# Fitting a nanobody to an HPr phosphocarrier protein

Let's begin with an asparagine. It sits on a helix of our target, an HPr family phosphocarrier protein from a Xanthomonadales bacterium, and its amide can both donate and accept hydrogen bonds. Around it lie charged side chains and a small hydrophobic patch. We are going to mutate a nanobody that covers this surface. Every structure and binding effect here comes from computation, not experiment.

Here is the target: MPSKRVTIRNEFGLHARPATKLVECANRFDCEVRLSNGRRTVDGKSIMALLTLAAAPGMEVLLETHGNDEQRALEELESLIASGFGDPDP

And here is the starting nanobody: QVQLVESGGGLVQPGGSLRLSCVASGFTVSTYSMNWFRQAPGKEREFVAGVIDLLGSTYYADSVKGRFTVSRDDAKNTVYLQMNSLKPEDTGVYYCKRSSALSFTSLWGQGTQVTVSS

Predicted complex (target, then binder):
Amino acid sequence: MPSKRVTIRNEFGLHARPATKLVECANRFDCEVRLSNGRRTVDGKSIMALLTLAAAPGMEVLLETHGNDEQRALEELESLIASGFGDPDP
Amino acid sequence: QVQLVESGGGLVQPGGSLRLSCVASGFTVSTYSMNWFRQAPGKEREFVAGVIDLLGSTYYADSVKGRFTVSRDDAKNTVYLQMNSLKPEDTGVYYCKRSSALSFTSLWGQGTQVTVSS
């Protein structure tokens, strides 16, 4: 199960807009996507689950993928997170 | 028994419209992200459109933006794909997919054929 530690760098953390972008990206792949903050692990394909993670700016999370597209999903999700989810925060 | 059943496919002329339905059994569609994929002969399945689980917001592949609309009817436990301005390139088998949440496998329907030809 490939994994990567990634840092949330968005000014306001993993709020509804970046969480939506993450779900949209994750749902393009046929694999499980998990994010963990050391206390809980949430489904990266569920907006409800992601919002409960409450990842603040500067927080490191563990990104894990497992399944048919696991490596591509990991790379694209890591790139999305590293870019600040592609959009300026509103 | 959990399952997804697609319907509404058919033969249509370029510029025409079709509405696909995906009826879910054994689970509540609003608790999962629901997606449409399509597969043309000899090609890999590709993402078409999706509805996000909590917000119900929709998102689309660039090739269908402005022409296709995905929607969800929670009372009927059904996801729809309204396809307008159809092109020959839209030809393929359309699959409804529930995103994986608890296992490594996705739930797929059997598919419905869409053929756009004069």
């Amino acid at each position: 199960m490939p994994s990567k530690r990634v840092t949330i760098r968005n000014e306001f953390g993993l709020h509804a807009r970046p969480a939506t972008k993450l779900v949209e990206c994750a749902n393009r792949f046929d694999c499980e996507v998990r994010l963990s903050n050391g206390r809980r692990t949430v489904d990266g394909k569920s907006i409800m689950a992601l919002l409960t993670l409450a990842a603040a700016p500067g927080m490191e999370v563990l990104l894990e993928t497992h399944g048919n597209d696991e490596q591509r999903a990991l790379e694209e999700l890591e790139s999305l997170i590293a870019s600040g989810f592609g959009d300026p925060d509103p | 028994q959990v399952q997804l059943v697609e319907s509404g496919g058919g033969l249509v002329q370029p510029g025409g419209s079709l509405r696909l339905s995906c009826v879910a059994s054994g689970f509540t569609v609003s608790t999962y992200s629901m997606n449409w994929f399509r597969q043309a002969p000899g090609k890999e399945r590709e993402f078409v459109a999706g509805v996000i689980d909590l917000l119900g917001s929709t998102y689309y592949a660039d090739s269908v933006k402005g022409r296709f609309t995905v929607s969800r009817d929670d009372a009927k436990n059904t996801v729809y794909l309204q396809m307008n301005s159809l092109k020959p390139e839209d030809t393929g088998v359309y699959y409804c997919k529930r995103s994986s949440a608890l296992s490594f496998t996705s739930l797929w329907g059997q598919g419905t054929q869409v053929t756009v030809s004069s």

Numbering runs sequentially along each chain, with no antibody scheme, which makes our asparagine target Asn27. Mutations are always in the binder, and each mutant is compared with the parent, meaning the best design so far.

## 1. Tyr59Thr

If the binder undergoes Tyr59Thr, its complex with the target is predicted to form far less readily. In the parent, this CDR2 tyrosine lies against target Glu24 and hydrogen-bonds to Asn27. Threonine is probably too short to cover that helix surface, though the mutant yields no reliable bound structure for us to check. We keep the tyrosine.

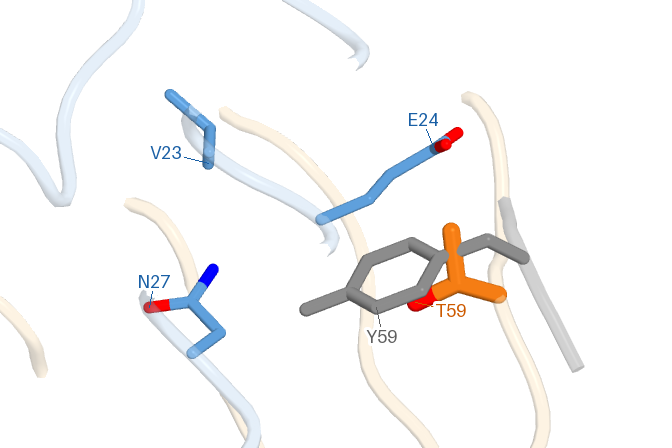
Tyr59Thr, with the old side chain in gray, the new one in orange, and target Val23, Glu24 and Asn27 in blue. Throughout, dashed lines are the polar contacts of just the one model drawn; only those that persist from model to model count as bonds in the text.

## 2. Ile52His

Compared with the parent, the binder carrying Ile52His shows a large loss of predicted affinity. The isoleucine, also in CDR2, rests on target Thr20, Val23 and Ile47. With histidine, the binder cannot be placed with any certainty, so we can only suspect that a bulky polar ring fits this mostly hydrophobic spot poorly.

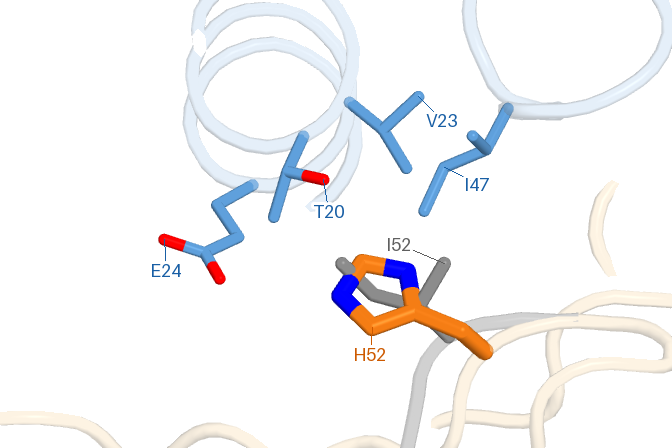
Ile52His beside target Thr20, Val23, Glu24 and Ile47.

## 3. Ala101Gly

Modeling suggests that, upon Ala101Gly, the binder gains a great deal of affinity. This CDR3 alanine only grazes target Asp43, and glycine only grazes Glu32 and Asp43. Elsewhere, target Asn27 gains a hydrogen bond from binder Asn35 and loses those from binder Ser33 and Tyr59, while binder Ile52 leaves target Thr20.

These contacts don't explain so large a gain. Perhaps glycine lets the loop take a shape that a side chain hinders. This mutant becomes the parent.

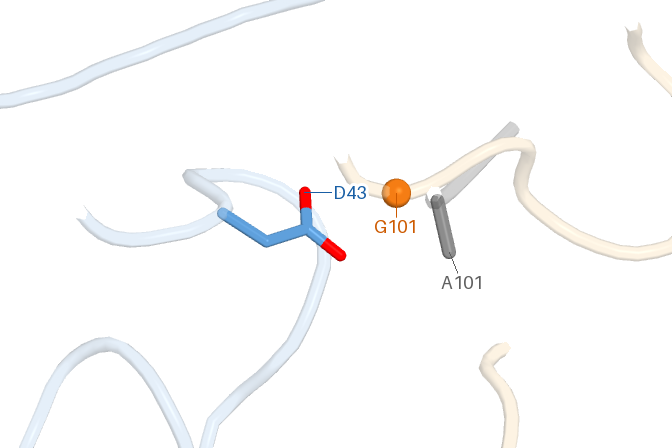
Ala101Gly beside target Asp43.

## 4. Asp53Asn

Here's what Asp53Asn does to this binder: it lowers the computed affinity. The CDR2 aspartate hydrogen-bonds to target Ser46 and to the backbone of Ile47 and Met48, whereas asparagine holds no lasting contact. The bonds around target Asn27 also reshuffle, and binder Ser33 lets go of the target's Lys45 backbone.

Why should so similar a residue matter? Target Ile47 and Met48 begin a helix, where exposed backbone NH groups generally welcome a negative charge. A neutral amide probably caps that helix less well, and we keep the aspartate.

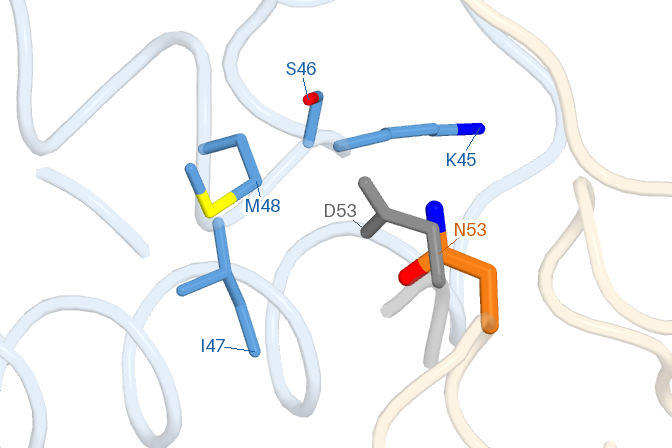
Asp53Asn with target Lys45, Ser46, Ile47 and Met48.

## 5. Ile52Thr

The Ile52Thr mutant is expected to bind more strongly than the parent. Threonine keeps the isoleucine's contacts with target Val23 and Ile47 but gives up the one with Glu24, which now hydrogen-bonds to binder Ser57. Binder Ser33 regains its bond to target Asn27, and binder Asp53 settles against target Ile47. A smaller branched side chain may let its neighbors seat more closely. We carry Ile52Thr forward with Ala101Gly.

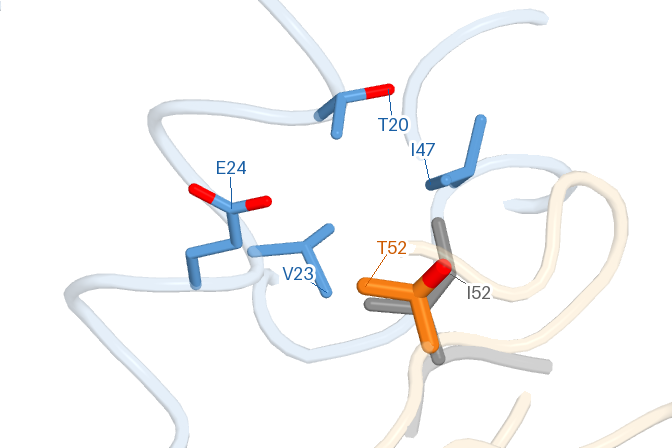
Ile52Thr among target Thr20, Val23, Glu24 and Ile47.

## 6. Ser100Ala

As for Ser100Ala, the modeled binder ends up binding about as well as before. The CDR3 serine hydrogen-bonds to target Asp43, which alanine merely brushes. That bond apparently adds little, perhaps because water can replace it. The parent stays.

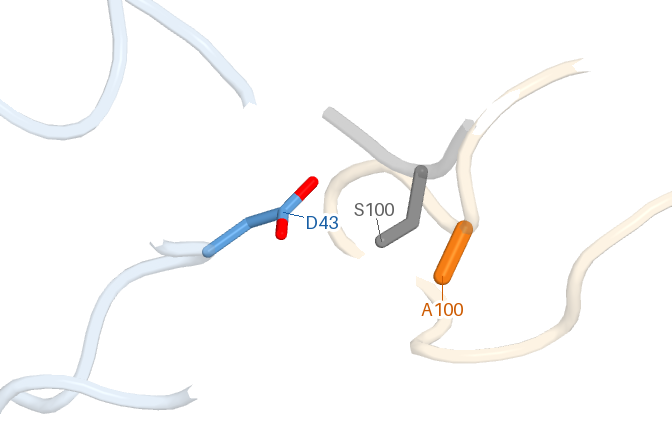
Ser100Ala next to target Asp43.

## 7. Tyr59Phe

If the binder undergoes Tyr59Phe, the complex is predicted to form about as readily as the parent's. Both rings lie against target Glu24 and Asn27, and in this parent the tyrosine already lacks its original hydrogen bond. So the ring seems to matter more than the hydroxyl. With nothing gained, we keep tyrosine.

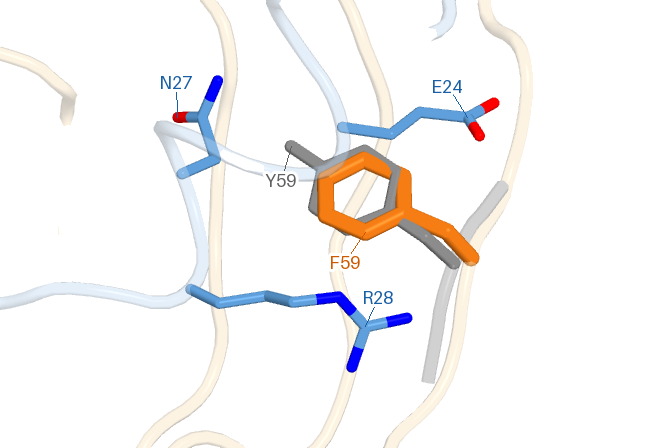
Tyr59Phe with target Glu24, Asn27 and Arg28.

## 8. Asp53Phe

Next to the parent, the binder carrying Asp53Phe shows a steep drop in computed affinity. Phenylalanine touches target Ile47 and Met48 but cannot hydrogen-bond to their backbone or to Ser46. Binder Ser33 and Asn35 lose their hydrogen bonds too. Neighboring CDR2 residues find new packing on target Ala16 and Thr20, but that apparently cannot make up for the lost polar network.

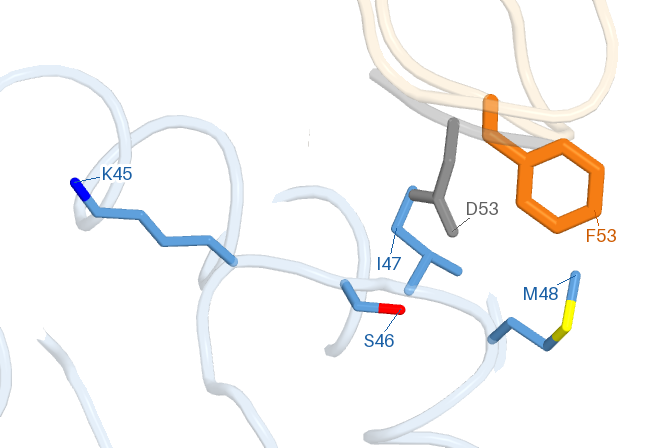
Asp53Phe beside target Lys45, Ser46, Ile47 and Met48.

## 9. Ser100Asp

Modeling suggests that the binder roughly retains its affinity upon Ser100Asp. It trades the hydrogen bond to target Asp43 for a salt bridge with Lys45, but the new carboxylate also sits near target Asp30. Attraction and repulsion may cancel. Meanwhile, binder Leu102 takes over from Phe104 in covering target Arg34 and Asp43. We stay with serine.

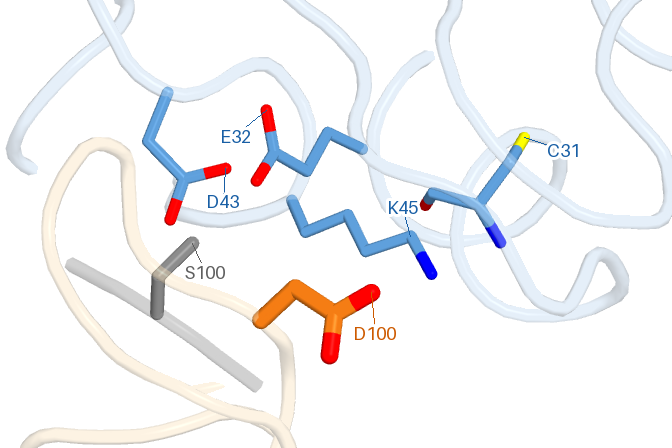
Ser100Asp among target Cys31, Glu32, Asp43 and Lys45.

## 10. Ser33Asp

Here's what Ser33Asp does: it sharply lowers predicted affinity. This CDR1 serine hydrogen-bonds to target Asn27 and to the backbone of Lys45. The mutant has no trustworthy bound arrangement to inspect, but aspartate is larger, charged and unable to donate a side-chain hydrogen bond, and any of those could disrupt the bridge.

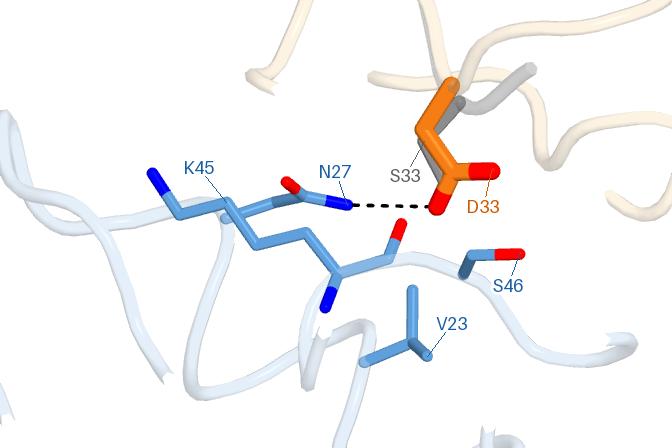
Ser33Asp with target Val23, Asn27, Lys45 and Ser46.

## 11. Leu102Ile

The Leu102Ile mutant is expected to bind on par with the parent. In CDR3, the leucine contacts target Ala49, while the isoleucine lies on Arg34 and Asp43 in the target's strands. This part of the loop may have several comparable resting places. Leucine stays.

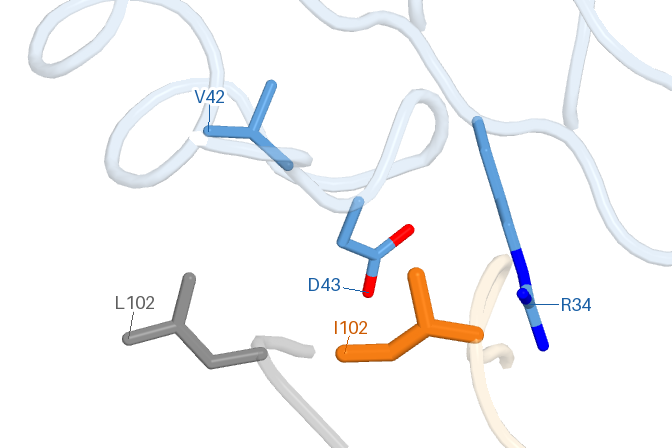
Leu102Ile near target Arg34, Val42 and Asp43, with the old binder laid onto the new pose.

## 12. Tyr59Arg

As for Tyr59Arg, the binder ends up with weaker predicted binding. The ring's packing on target Glu24 and Asn27 disappears. You might imagine arginine pairing with that glutamate, but it lies against target Arg28 instead, positive beside positive. Both the missing ring and the repulsion plausibly contribute.

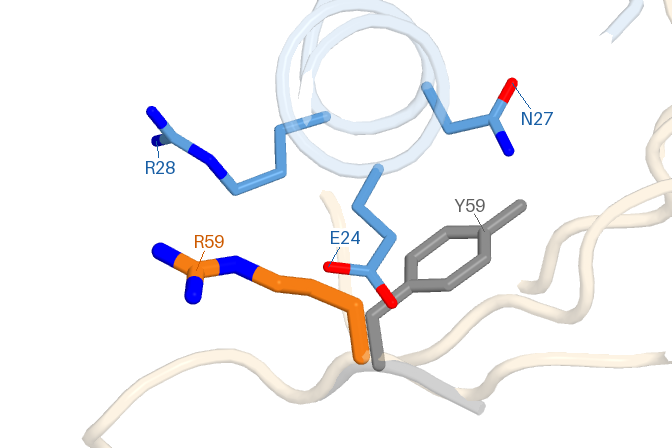
Tyr59Arg beside target Glu24, Asn27 and Arg28.

## 13. Asp53Ile

If the binder undergoes Asp53Ile, we expect the complex to form far less readily. Isoleucine leans on target Ile47 and Met48, but the aspartate's hydrogen bonds are gone, as are those of binder Ser33. CDR2 does pick up contacts with target Thr20 and Asn27 while losing one with Val23. Taken with asparagine and phenylalanine, this points to the carboxylate as what the helix end favors.

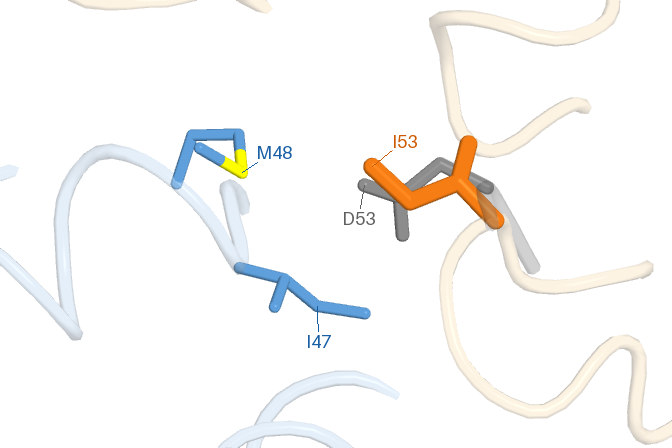
Asp53Ile at target Ile47 and Met48, with the old binder superimposed on the new pose.

## 14. Ser103Pro

Compared with the parent, the binder carrying Ser103Pro shows a gain in predicted affinity. The CDR3 serine has no persistent partner, whereas proline rests against target Glu32. Now look along the loop: binder Gly101 forms a backbone-to-backbone hydrogen bond with target Val33, and binder Leu102 settles on target Arg34 and Asp43. Binder Leu55, Ser99 and Phe104 give up some packing.

Proline restricts the backbone, so it may hold CDR3 in a shape that matches the target's strand. This mutant becomes the parent.

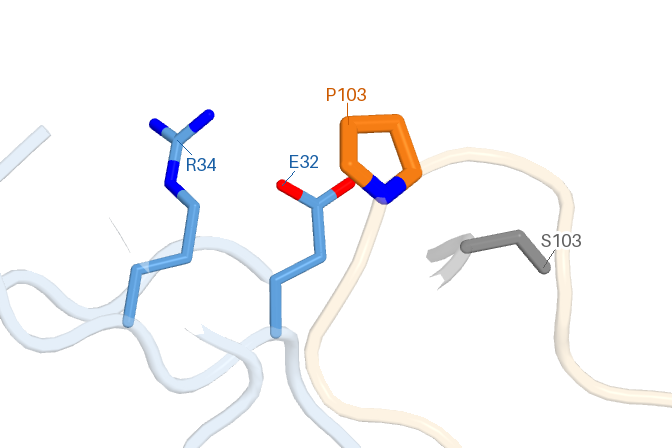
Ser103Pro near target Glu32 and Arg34, with the old binder laid onto the new pose.

## 15. Ser100Pro

Modeling suggests that, upon Ser100Pro, the binder loses affinity. Proline contacts target Lys45 in place of the serine's bond to Asp43. Alanine and aspartate shed that bond without penalty in the earlier parent, so the likelier cause is a distorted loop. Consistent with that, binder Ser99 loses its bond to target Asn27, and binder Gly101 its bond to target Val33.

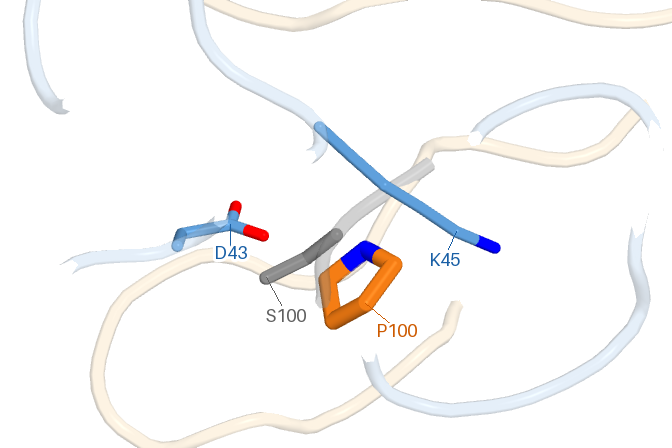
Ser100Pro with target Asp43 and Lys45.

## 16. Lys97Pro

Here's what Lys97Pro does: it reduces the computed affinity. This lysine at the base of CDR3 forms a salt bridge with target Asp30, although it also sits near target Lys45. Proline has no lasting contact with the target. The salt bridge may be worth more than the repulsion costs, or proline may strain the backbone, and this mutant cannot separate those explanations.

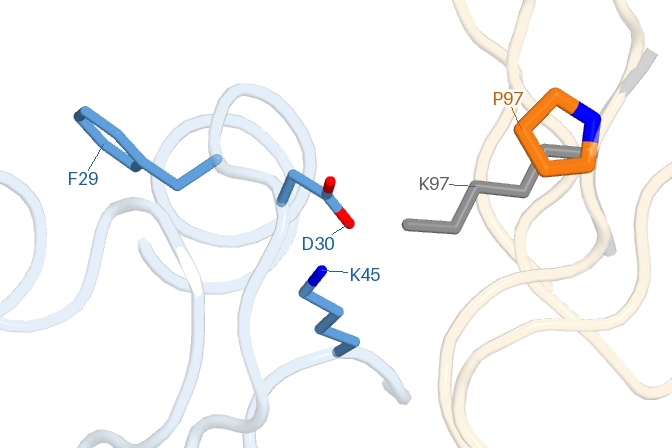
Lys97Pro beside target Phe29, Asp30 and Lys45.

## 17. Tyr59Ile

The Tyr59Ile mutant is expected to bind more weakly than the parent. Isoleucine still reaches target Glu24, but it touches Arg28 in place of Asn27. Binder Tyr60, Ser99 and Ser100 lose hydrogen bonds, despite some new packing elsewhere. Hydrophobicity alone seems a poor substitute for a flat aromatic ring here.

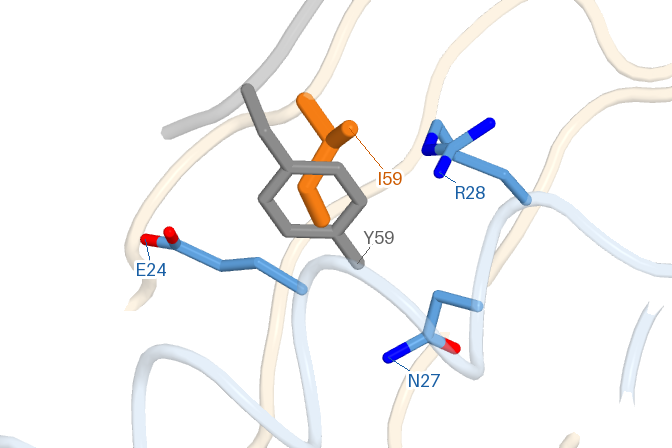
Tyr59Ile with target Glu24, Asn27 and Arg28.

## 18. Gly101Lys

As for Gly101Lys, the modeled binder ends up binding worse. Lysine keeps the glycine's backbone hydrogen bond to target Asp43 but loses the one to Val33, and binder Pro103 comes away from target Glu32. A side chain here probably keeps the loop from lying close to the strand.

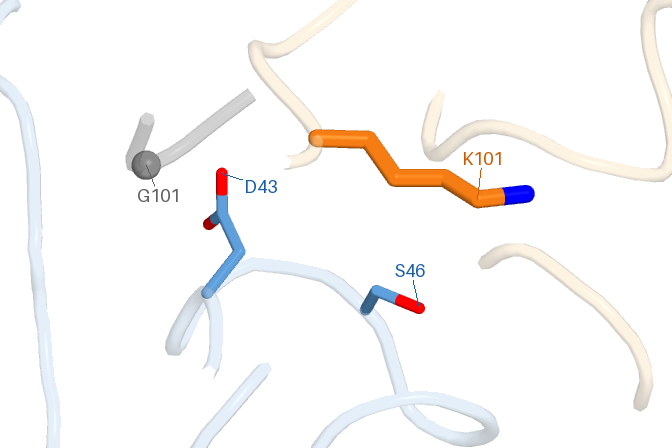
Gly101Lys near target Asp43 and Ser46, with the old binder superimposed on the new pose.

## 19. Gly101Tyr

If the binder undergoes Gly101Tyr, the complex is predicted to form much less readily. Tyrosine presses against target Asp43, but the glycine's backbone bonds to Val33 and Asp43 vanish. Binder Ser100 and Leu102 also lose their hold on that aspartate. Together with alanine and lysine, this suggests a position best left without a side chain.

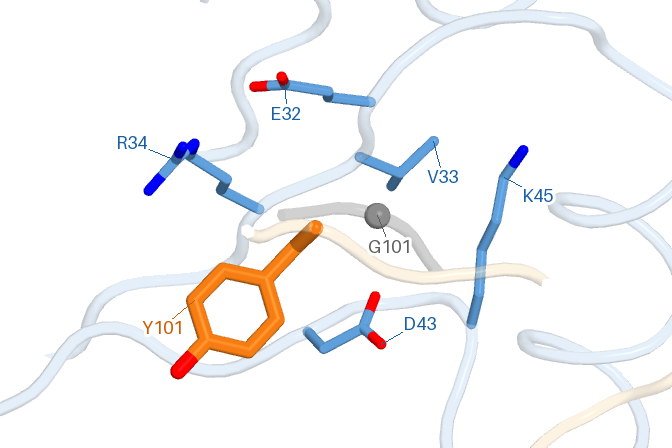
Gly101Tyr among target Glu32, Val33, Arg34, Asp43 and Lys45.

## What this target wants from a binder

Our best design is Ile52Thr/Ala101Gly/Ser103Pro. It is predicted to bind far better than the starting nanobody, and its interface is modeled with confidence.

Here is its sequence: QVQLVESGGGLVQPGGSLRLSCVASGFTVSTYSMNWFRQAPGKEREFVAGVTDLLGSTYYADSVKGRFTVSRDDAKNTVYLQMNSLKPEDTGVYYCKRSSGLPFTSLWGQGTQVTVSS

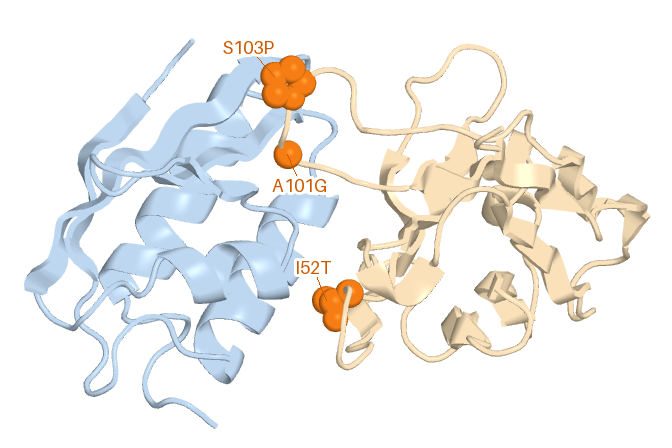
The whole final complex, with the target in pale blue, the binder in pale orange and the side chains that differ from the start as orange spheres.

So what should you take away? In CDR2, the predictions favor aspartate at 53 to cap the target helix at Ile47 and Met48, with binder Leu54 covering those side chains. They prefer a compact threonine at 52, against target Val23 and Ile47, and an aromatic ring at 59, either tyrosine or phenylalanine. That ring lies on our opening asparagine, target Asn27, which hydrogen-bonds to the small polar side chains of binder Ser33, Asn35 and Ser99.

In CDR3, the predictions seem to reward loop shape, with glycine at 101 and proline at 103 bringing the backbone against target Val33. They also favor keeping lysine at 97, opposite target Asp30. There is some freedom at 100, which tolerates alanine or aspartate, and at 102, which tolerates isoleucine, at least before Pro103 is present.

Finally, the predictions argue against removing the carboxylate at 53 or the ring at 59, and against aspartate at 33, histidine at 52, proline at 97 or 100, and a side chain at 101.